Shaping a nanobody against archaeal elongation factor 1-beta

A phenylalanine on a loop of archaeal elongation factor 1-beta marks the site addressed here by a 116-residue nanobody. Every structure and effect described is a prediction, and no binding measurement was involved.

Target sequence: MGQVLLTFEIMPNGLEVDLDTMRKGVETKISGFCKIEQVEIKPIAFGLKALMMNIVVEDEEGMMDRVEAEIGSVEGVQSARVFALNKI

Starting nanobody: QVQLQESGGGLVQAGGSLRLSCAASGNIDSNYVMGWYRQAPGKEREFVAGIFNGSTKYADSVKGRFTISRDNAKNTVYLQMNSLKPEDTAVYYCAAFHILTGQAYWGQGTQVTVSS

Modelled complex:
């Protein structure tokens, strides 16, 4: 059973969203079935910033959709999309 | 495709007010962060104010004096400028940035001149 490294771009739903709080909410939602390898902050525009998360999951059907859904359910998240995917 | 057109600039005495408008052609949905930058002669373009999903952010130099707002029905963003100072003199540019595609759109600019 192989693993996949997913890089997610996670956009907050407002300019005043505390990215540290949003990050912790994401971690709470997904740490039970994902390993979070790295988190970075990426500036976007007008002070808007995104979280970039490197996440390792099992290479199972539906796992990427599950991760996207869980991240998307976190308070303060506008969108979560796979920015990059690497089999490992 | 988005096109932006600023209006409302002009000459005003210090302490006065102006309201800038930025009309967008095309459909501006919730994936756009919009705002205003300004550029004074001989200076770099600087951030003034931004708006995204009703959330706002301001440069320190304008906090408490300027208010950004958005009217989705008119597809327009406004900058209300109160207590204007000569140092607010600049060309004001409206800009829009699409958070999913990274596409940026800029207006042609509108001149604001604040006389002492």
């Amino acid at each position: 059973m192989g693993q996949v490294l997913l890089t997610f771009e996670i956009m907050p739903n407002g300019l005043e969203v505390d990215l540290d709080t949003m990050r912790k909410g994401v971690e709470t939602k997904i740490s039970g079935f994902c390993k979070i390898e790295q988190v970075e902050i990426k500036p976007i525009a007008f002070g808007l910033k995104a979280l970039m998360m490197n996440i390792v999951v099992e290479d199972e059907e539906g796992m990427m959709d599950r991760v996207e859904a869980e991240i998307g359910s976190v308070e303060g998240v506008q969108s979560a999309r796979v920015f990059a995917l690497n089999k490992i | 495709q988005v096109q932006l057109q600023e209006s409302g600039g002009g000459l005003v005495q210090a302490g006065g007010s102006l309201r800038l408008s930025c009309a967008a052609s095309g459909n501006i949905d919730s994936n756009y962060v919009m705002g205003w930058y300004r550029q004074a002669p001989g200076k770099e373009r600087e951030f003034v104010a931004g708006i995204f999903n009703g959330s706002t952010k301001y440069a320190d130099s304008v906090k408490g004096r300027f208010t950004i707002s958005r009217d989705n029905a008119k597809n327009t963003v406004y900058l209300q400028m109160n207590s204007l100072k000569p140092e607010d003199t600049a060309v004001y540019y409206c800009a829009a940035f699409h958070i999913l595609t990274g596409q940026a759109y800029w207006g042609q600019g509108t001149q604001v001149t604040v006389s002492s």

Numbering runs sequentially along each chain, without an antibody scheme, and all mutations are in the nanobody. At the start, that phenylalanine, target F46, lay among nanobody V33, Y37, F47 and A95. CDR2 covered the target's N13–E16 loop, and CDR3 reached target M11, I44 and A45. Each mutant was compared with the parent sequence, the best design at that point.

S30L and G35N changed CDR1 residues that grazed target Q78 and F46, respectively. The pair was computed to be highly unfavorable. No reliable complex emerged. A side chain replacing the glycine may have crowded F46, although S30L could also have been responsible.

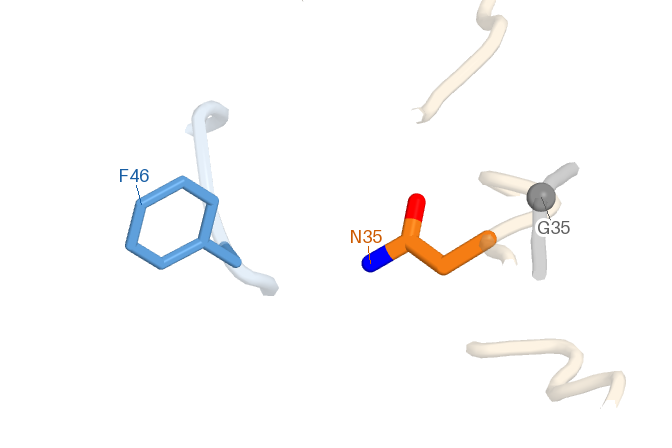
G35N beside target F46, with the old side chain in gray, the new in orange and target residues in blue. Here and below, any dashes link polar atoms that lie close in one sampled model; only those that persist from model to model count as bonds in the text.

F97L replaced a CDR3 ring that rested against target I44 and A45. This mutant ranked level with the parent sequence, which was retained. Leucine kept only the A45 contact, suggesting that this nonpolar patch did not require a ring.

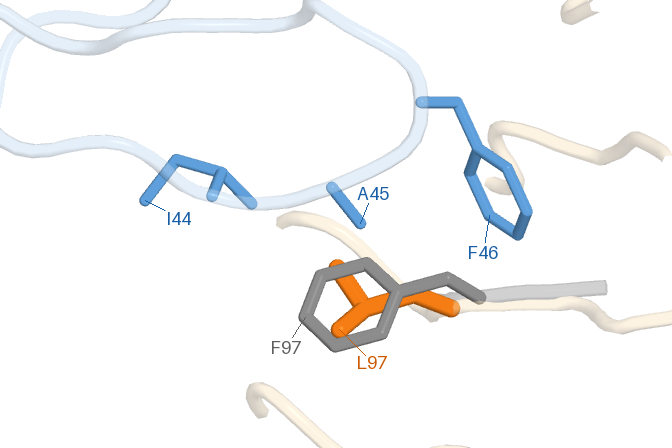
F97L with target I44, A45 and F46.

S30Q, F52Y, N53S and I99V came together. S30 had skimmed target Q78, F52 had covered target N13, G14, L15 and L48, N53 had hydrogen-bonded to Q78 and the N13 backbone, and I99 had touched target M11. The mutant scored below the parent sequence. Its placement was uncertain, and no single mutation could be blamed.

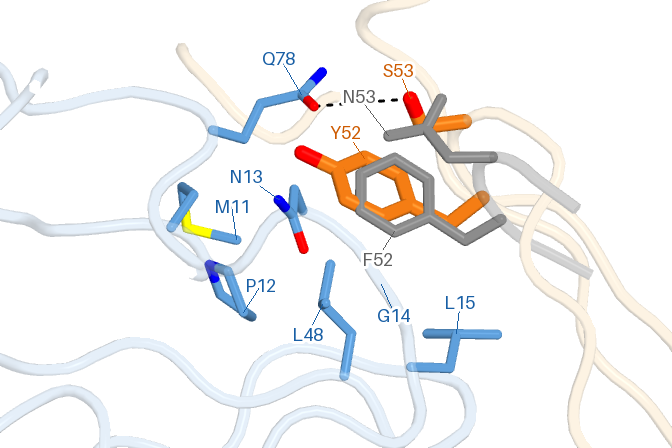
F52Y and N53S near target N13, G14, L15, L48 and Q78.

M34L altered a CDR1 residue in marginal contact with target F46. The ranking hardly moved, and the mutation was set aside. Leucine stayed just as peripheral, and a new contact between nanobody I99 and target Q78 brought no evident benefit.

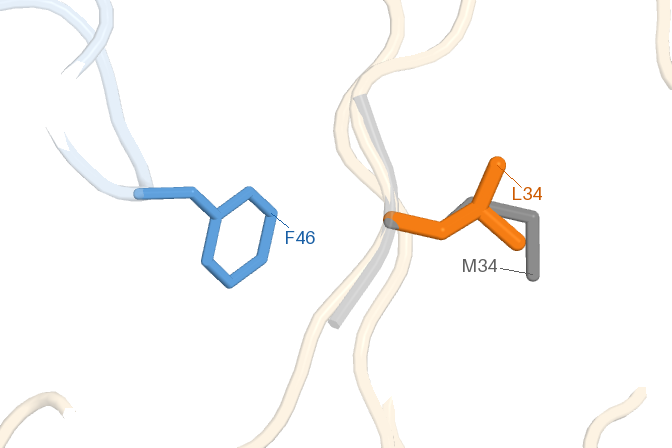
M34L near target F46.

I51W enlarged a CDR2 residue that only brushed target L15. Its computed effect was neutral, leaving the parent sequence in place. Tryptophan made no closer contact, so its extra surface probably went unused.

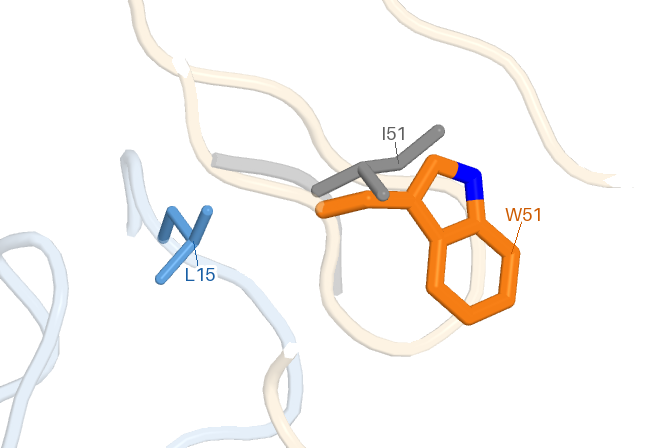
I51W near target L15.

The next mutant combined G35I, S55D, I99W and L100Y. S55 had lain against target G14 and L15 and hydrogen-bonded to the L15 and E16 backbone. I99 had met target M11, while G35 lightly touched target F46 and L100 skirted target S79 and R81. A much weaker binder was predicted. No dependable pose was found. Aspartate near the acidic E16 and added bulk elsewhere were plausible, inseparable causes.

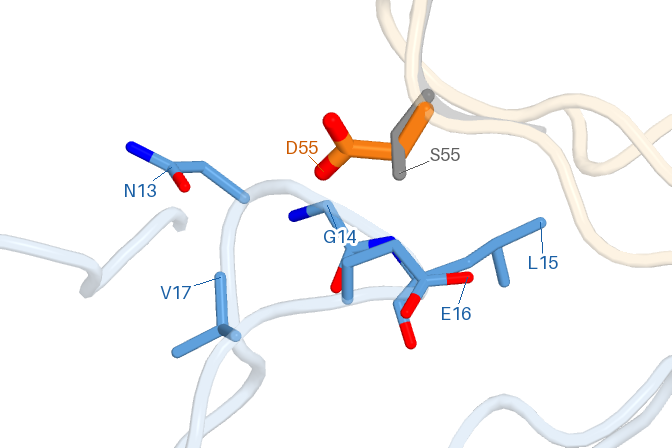
S55D, overlaid on the parent sequence's pose, with target N13 through V17.

Q103R and A104M changed CDR3 residues that had no stable contact with the target. The modelled interface improved, and this mutant became the parent sequence. M104 reached target F46, while R103 remained unengaged. Target Q78 also gained a hydrogen bond from nanobody N31 and contacts with F52 and I99. Methionine enclosing the F46 ring was a likely explanation, though neither mutation was tested alone.

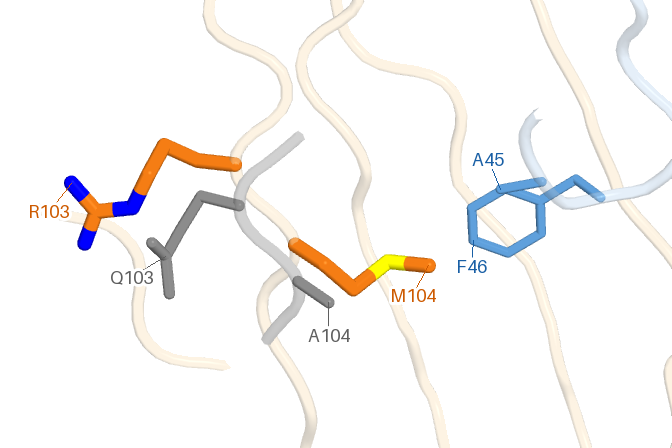
A104M and Q103R with target A45 and F46.

N31T and S55H replaced two hydrogen-bonding residues: N31 had engaged target Q78, and S55 the backbone of target L15 and E16. Together they ranked worse and were dropped. T31 lost touch with the target, H55 merely grazed L15, and the bond from the nanobody's S30 backbone to Q78 disappeared. Neither replacement seemed to have the geometry for the original bonds.

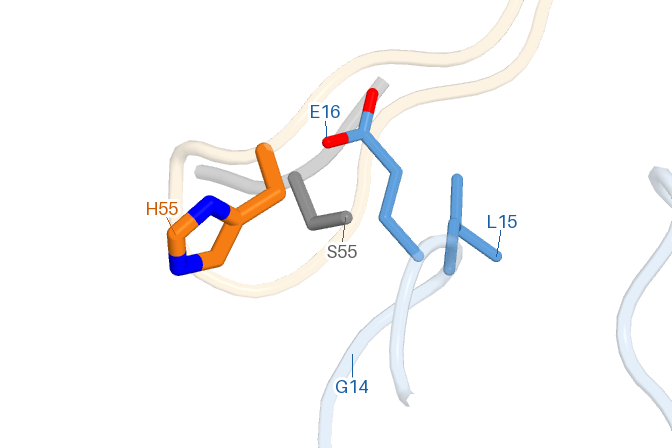
S55H beside target G14, L15 and E16.

F52V shortened a CDR2 side chain spanning target N13, G14, L15, L48 and Q78. It scored far below the parent sequence. The complex could not be modelled with confidence, perhaps because valine was too short to cover the loop.

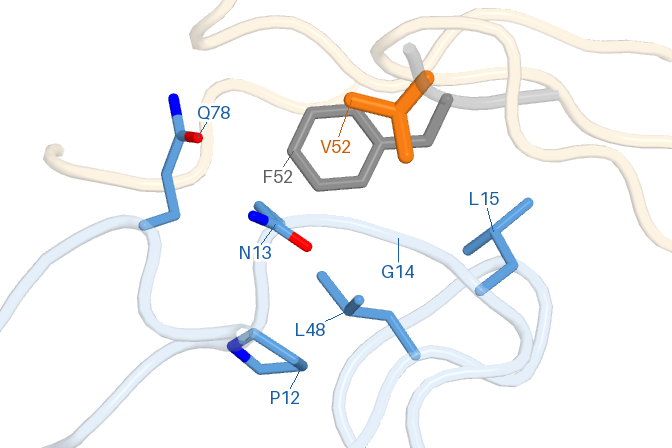
F52V with target N13, G14, L15, L48 and Q78.

M104F put a ring in place of the methionine touching target F46. The result was a tie, so methionine stayed. F104 contacted both F46 and target A45, but nanobody F97 lost A45, apparently trading one contact for another.

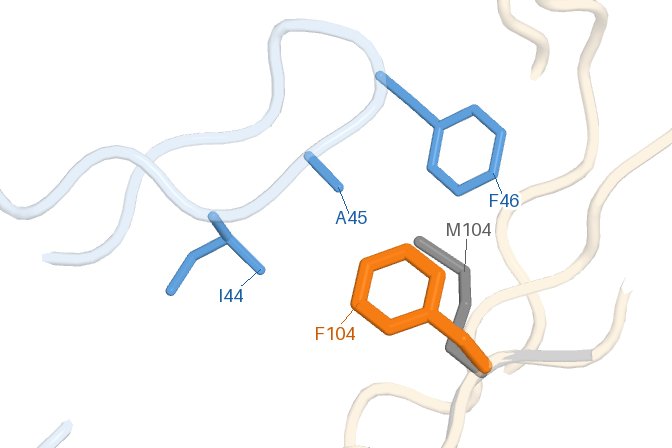
M104F with target I44, A45 and F46.

N53E replaced the amide that hydrogen-bonded to target Q78 and the N13 backbone. This mutant was expected to be a weaker binder and was discarded. E53 found no lasting partner, and Q78 lost its contacts with nanobody F52 and the S30 backbone. Target L48 exchanged F52 for I99. Glutamate is longer and, when charged, cannot donate a hydrogen bond, which probably disrupted this polar network.

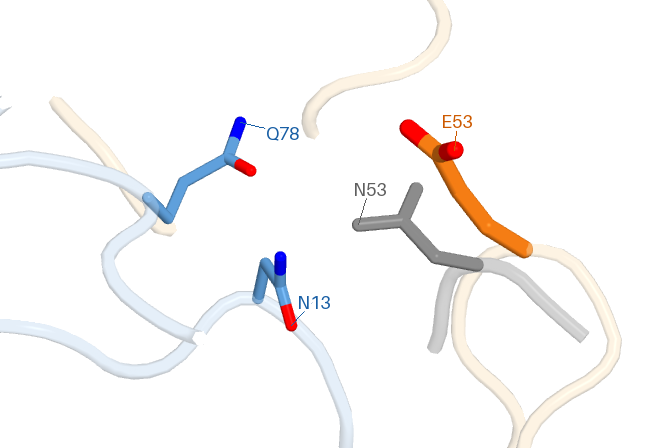
N53E with target N13 and Q78.

F52L revisited the ring lying across target N13, G14, L15, L48 and Q78. It scored on a par with the parent sequence and was not adopted. Leucine kept N13 through L15, while nanobody F97 switched from target A45 to L48. Given the valine result, reach along the loop appeared to matter more than aromaticity.

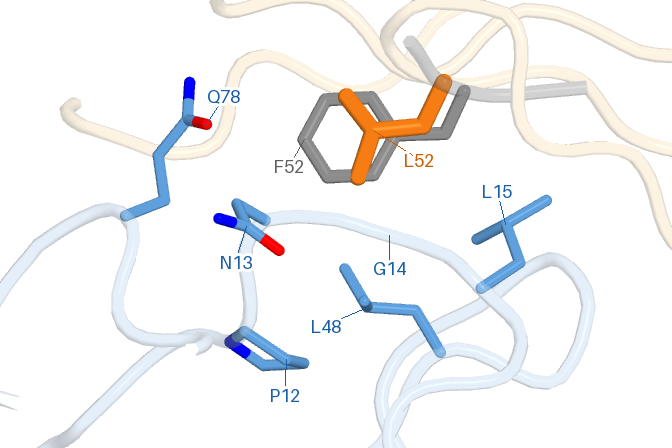
F52L with target N13, G14, L15, L48 and Q78.

T101S removed a methyl group from a CDR3 residue with no persistent target contact. The mutation was computed to be favorable and was carried forward. Serine was equally detached, so the contacts did not explain the gain.

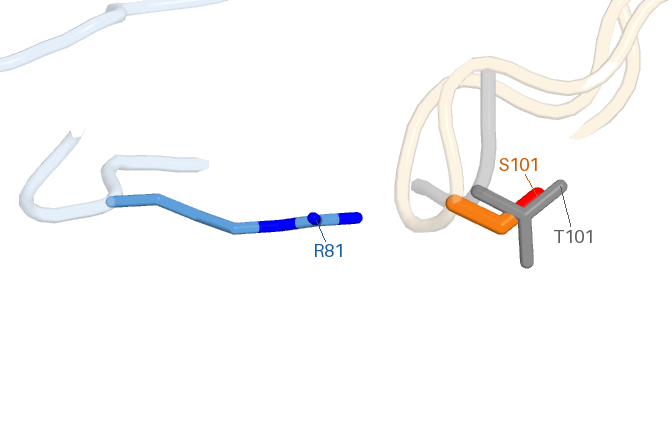
T101S with target R81.

M34L, F52M, F97L and H98S were then combined. M34 had grazed target F46, F52 had covered target N13 through L15, L48 and Q78, F97 now touched target I44 and F46, and H98 had no regular partner. The mutant ranked better, and all four mutations entered the parent sequence. M52 kept the ring's contacts except L48, while the other three positions kept their previous roles. Nanobody S30 gained a hydrogen bond to Q78, and target L15 exchanged nanobody S55 for V33 as a packing partner. M34L and F97L had been neutral alone in an earlier background, so flexible methionine, S98 or the combination may have helped.

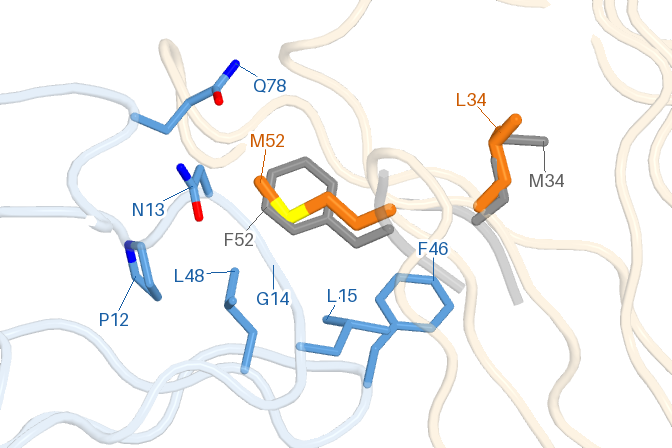
F52M and M34L with target N13, G14, L15, F46 and Q78.

V33M, M52W, N53E and S55K followed. V33 had bridged target L15 and F46, M52 had covered the target's N13 loop and Q78, and N53 and S55 had hydrogen-bonded to that loop's backbone. The prediction was strongly unfavorable, and the set was rejected. No credible pose remained. N53E had already been harmful alone, and the other, larger side chains may have added crowding.

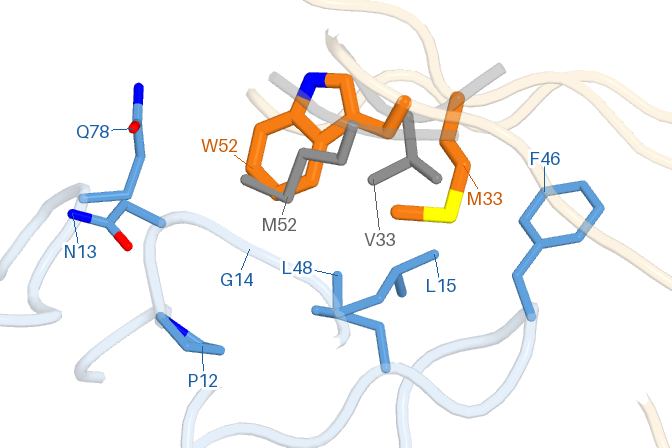
M52W and V33M with target N13, G14, L15, F46 and Q78.

I99W enlarged the CDR3 residue lying against target M11 and Q78. The modelled interface deteriorated sharply. Tryptophan kept both contacts and added target S79, but nanobody S30 lost its hydrogen bonds to Q78. The bulky ring may have disturbed Q78, costing more than the added surface returned.

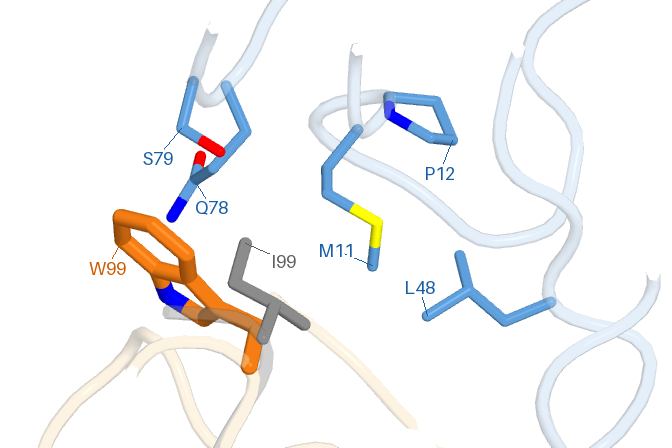
I99W with target M11, Q78 and S79.

The best design carried M34L, F52M, F97L, H98S, T101S, Q103R and A104M. It ranked far better than the start, with a confidently predicted interface.

Final nanobody: QVQLQESGGGLVQAGGSLRLSCAASGNIDSNYVLGWYRQAPGKEREFVAGIMNGSTKYADSVKGRFTISRDNAKNTVYLQMNSLKPEDTAVYYCAALSILSGRMYWGQGTQVTVSS

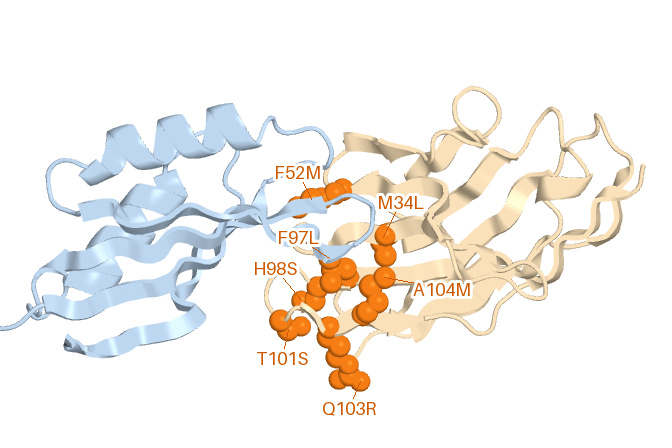
The final complex, with the target pale blue, the nanobody pale orange and the mutated side chains as orange spheres.

Against this target, the predictions favored a hydrophobic enclosure for F46, built from nanobody V33, Y37, F47, A95, L97 and M104, with Y37 also hydrogen-bonding to the F46 backbone. Position 97 accepted leucine or phenylalanine, and 104 methionine or phenylalanine. The target's N13–E16 loop was best served by a nonpolar side chain with enough reach at 52 (methionine, leucine or phenylalanine) and by small polar N53 and S55 bonding to its backbone. Target Q78 drew hydrogen bonds from nanobody S30, N31 and N53, with moderately sized I99 alongside it and target M11. The clearest things to avoid were valine at 52, glutamate at 53 and tryptophan at 99. Replacing G35 or S55 also looked risky, although those changes appeared only in combinations.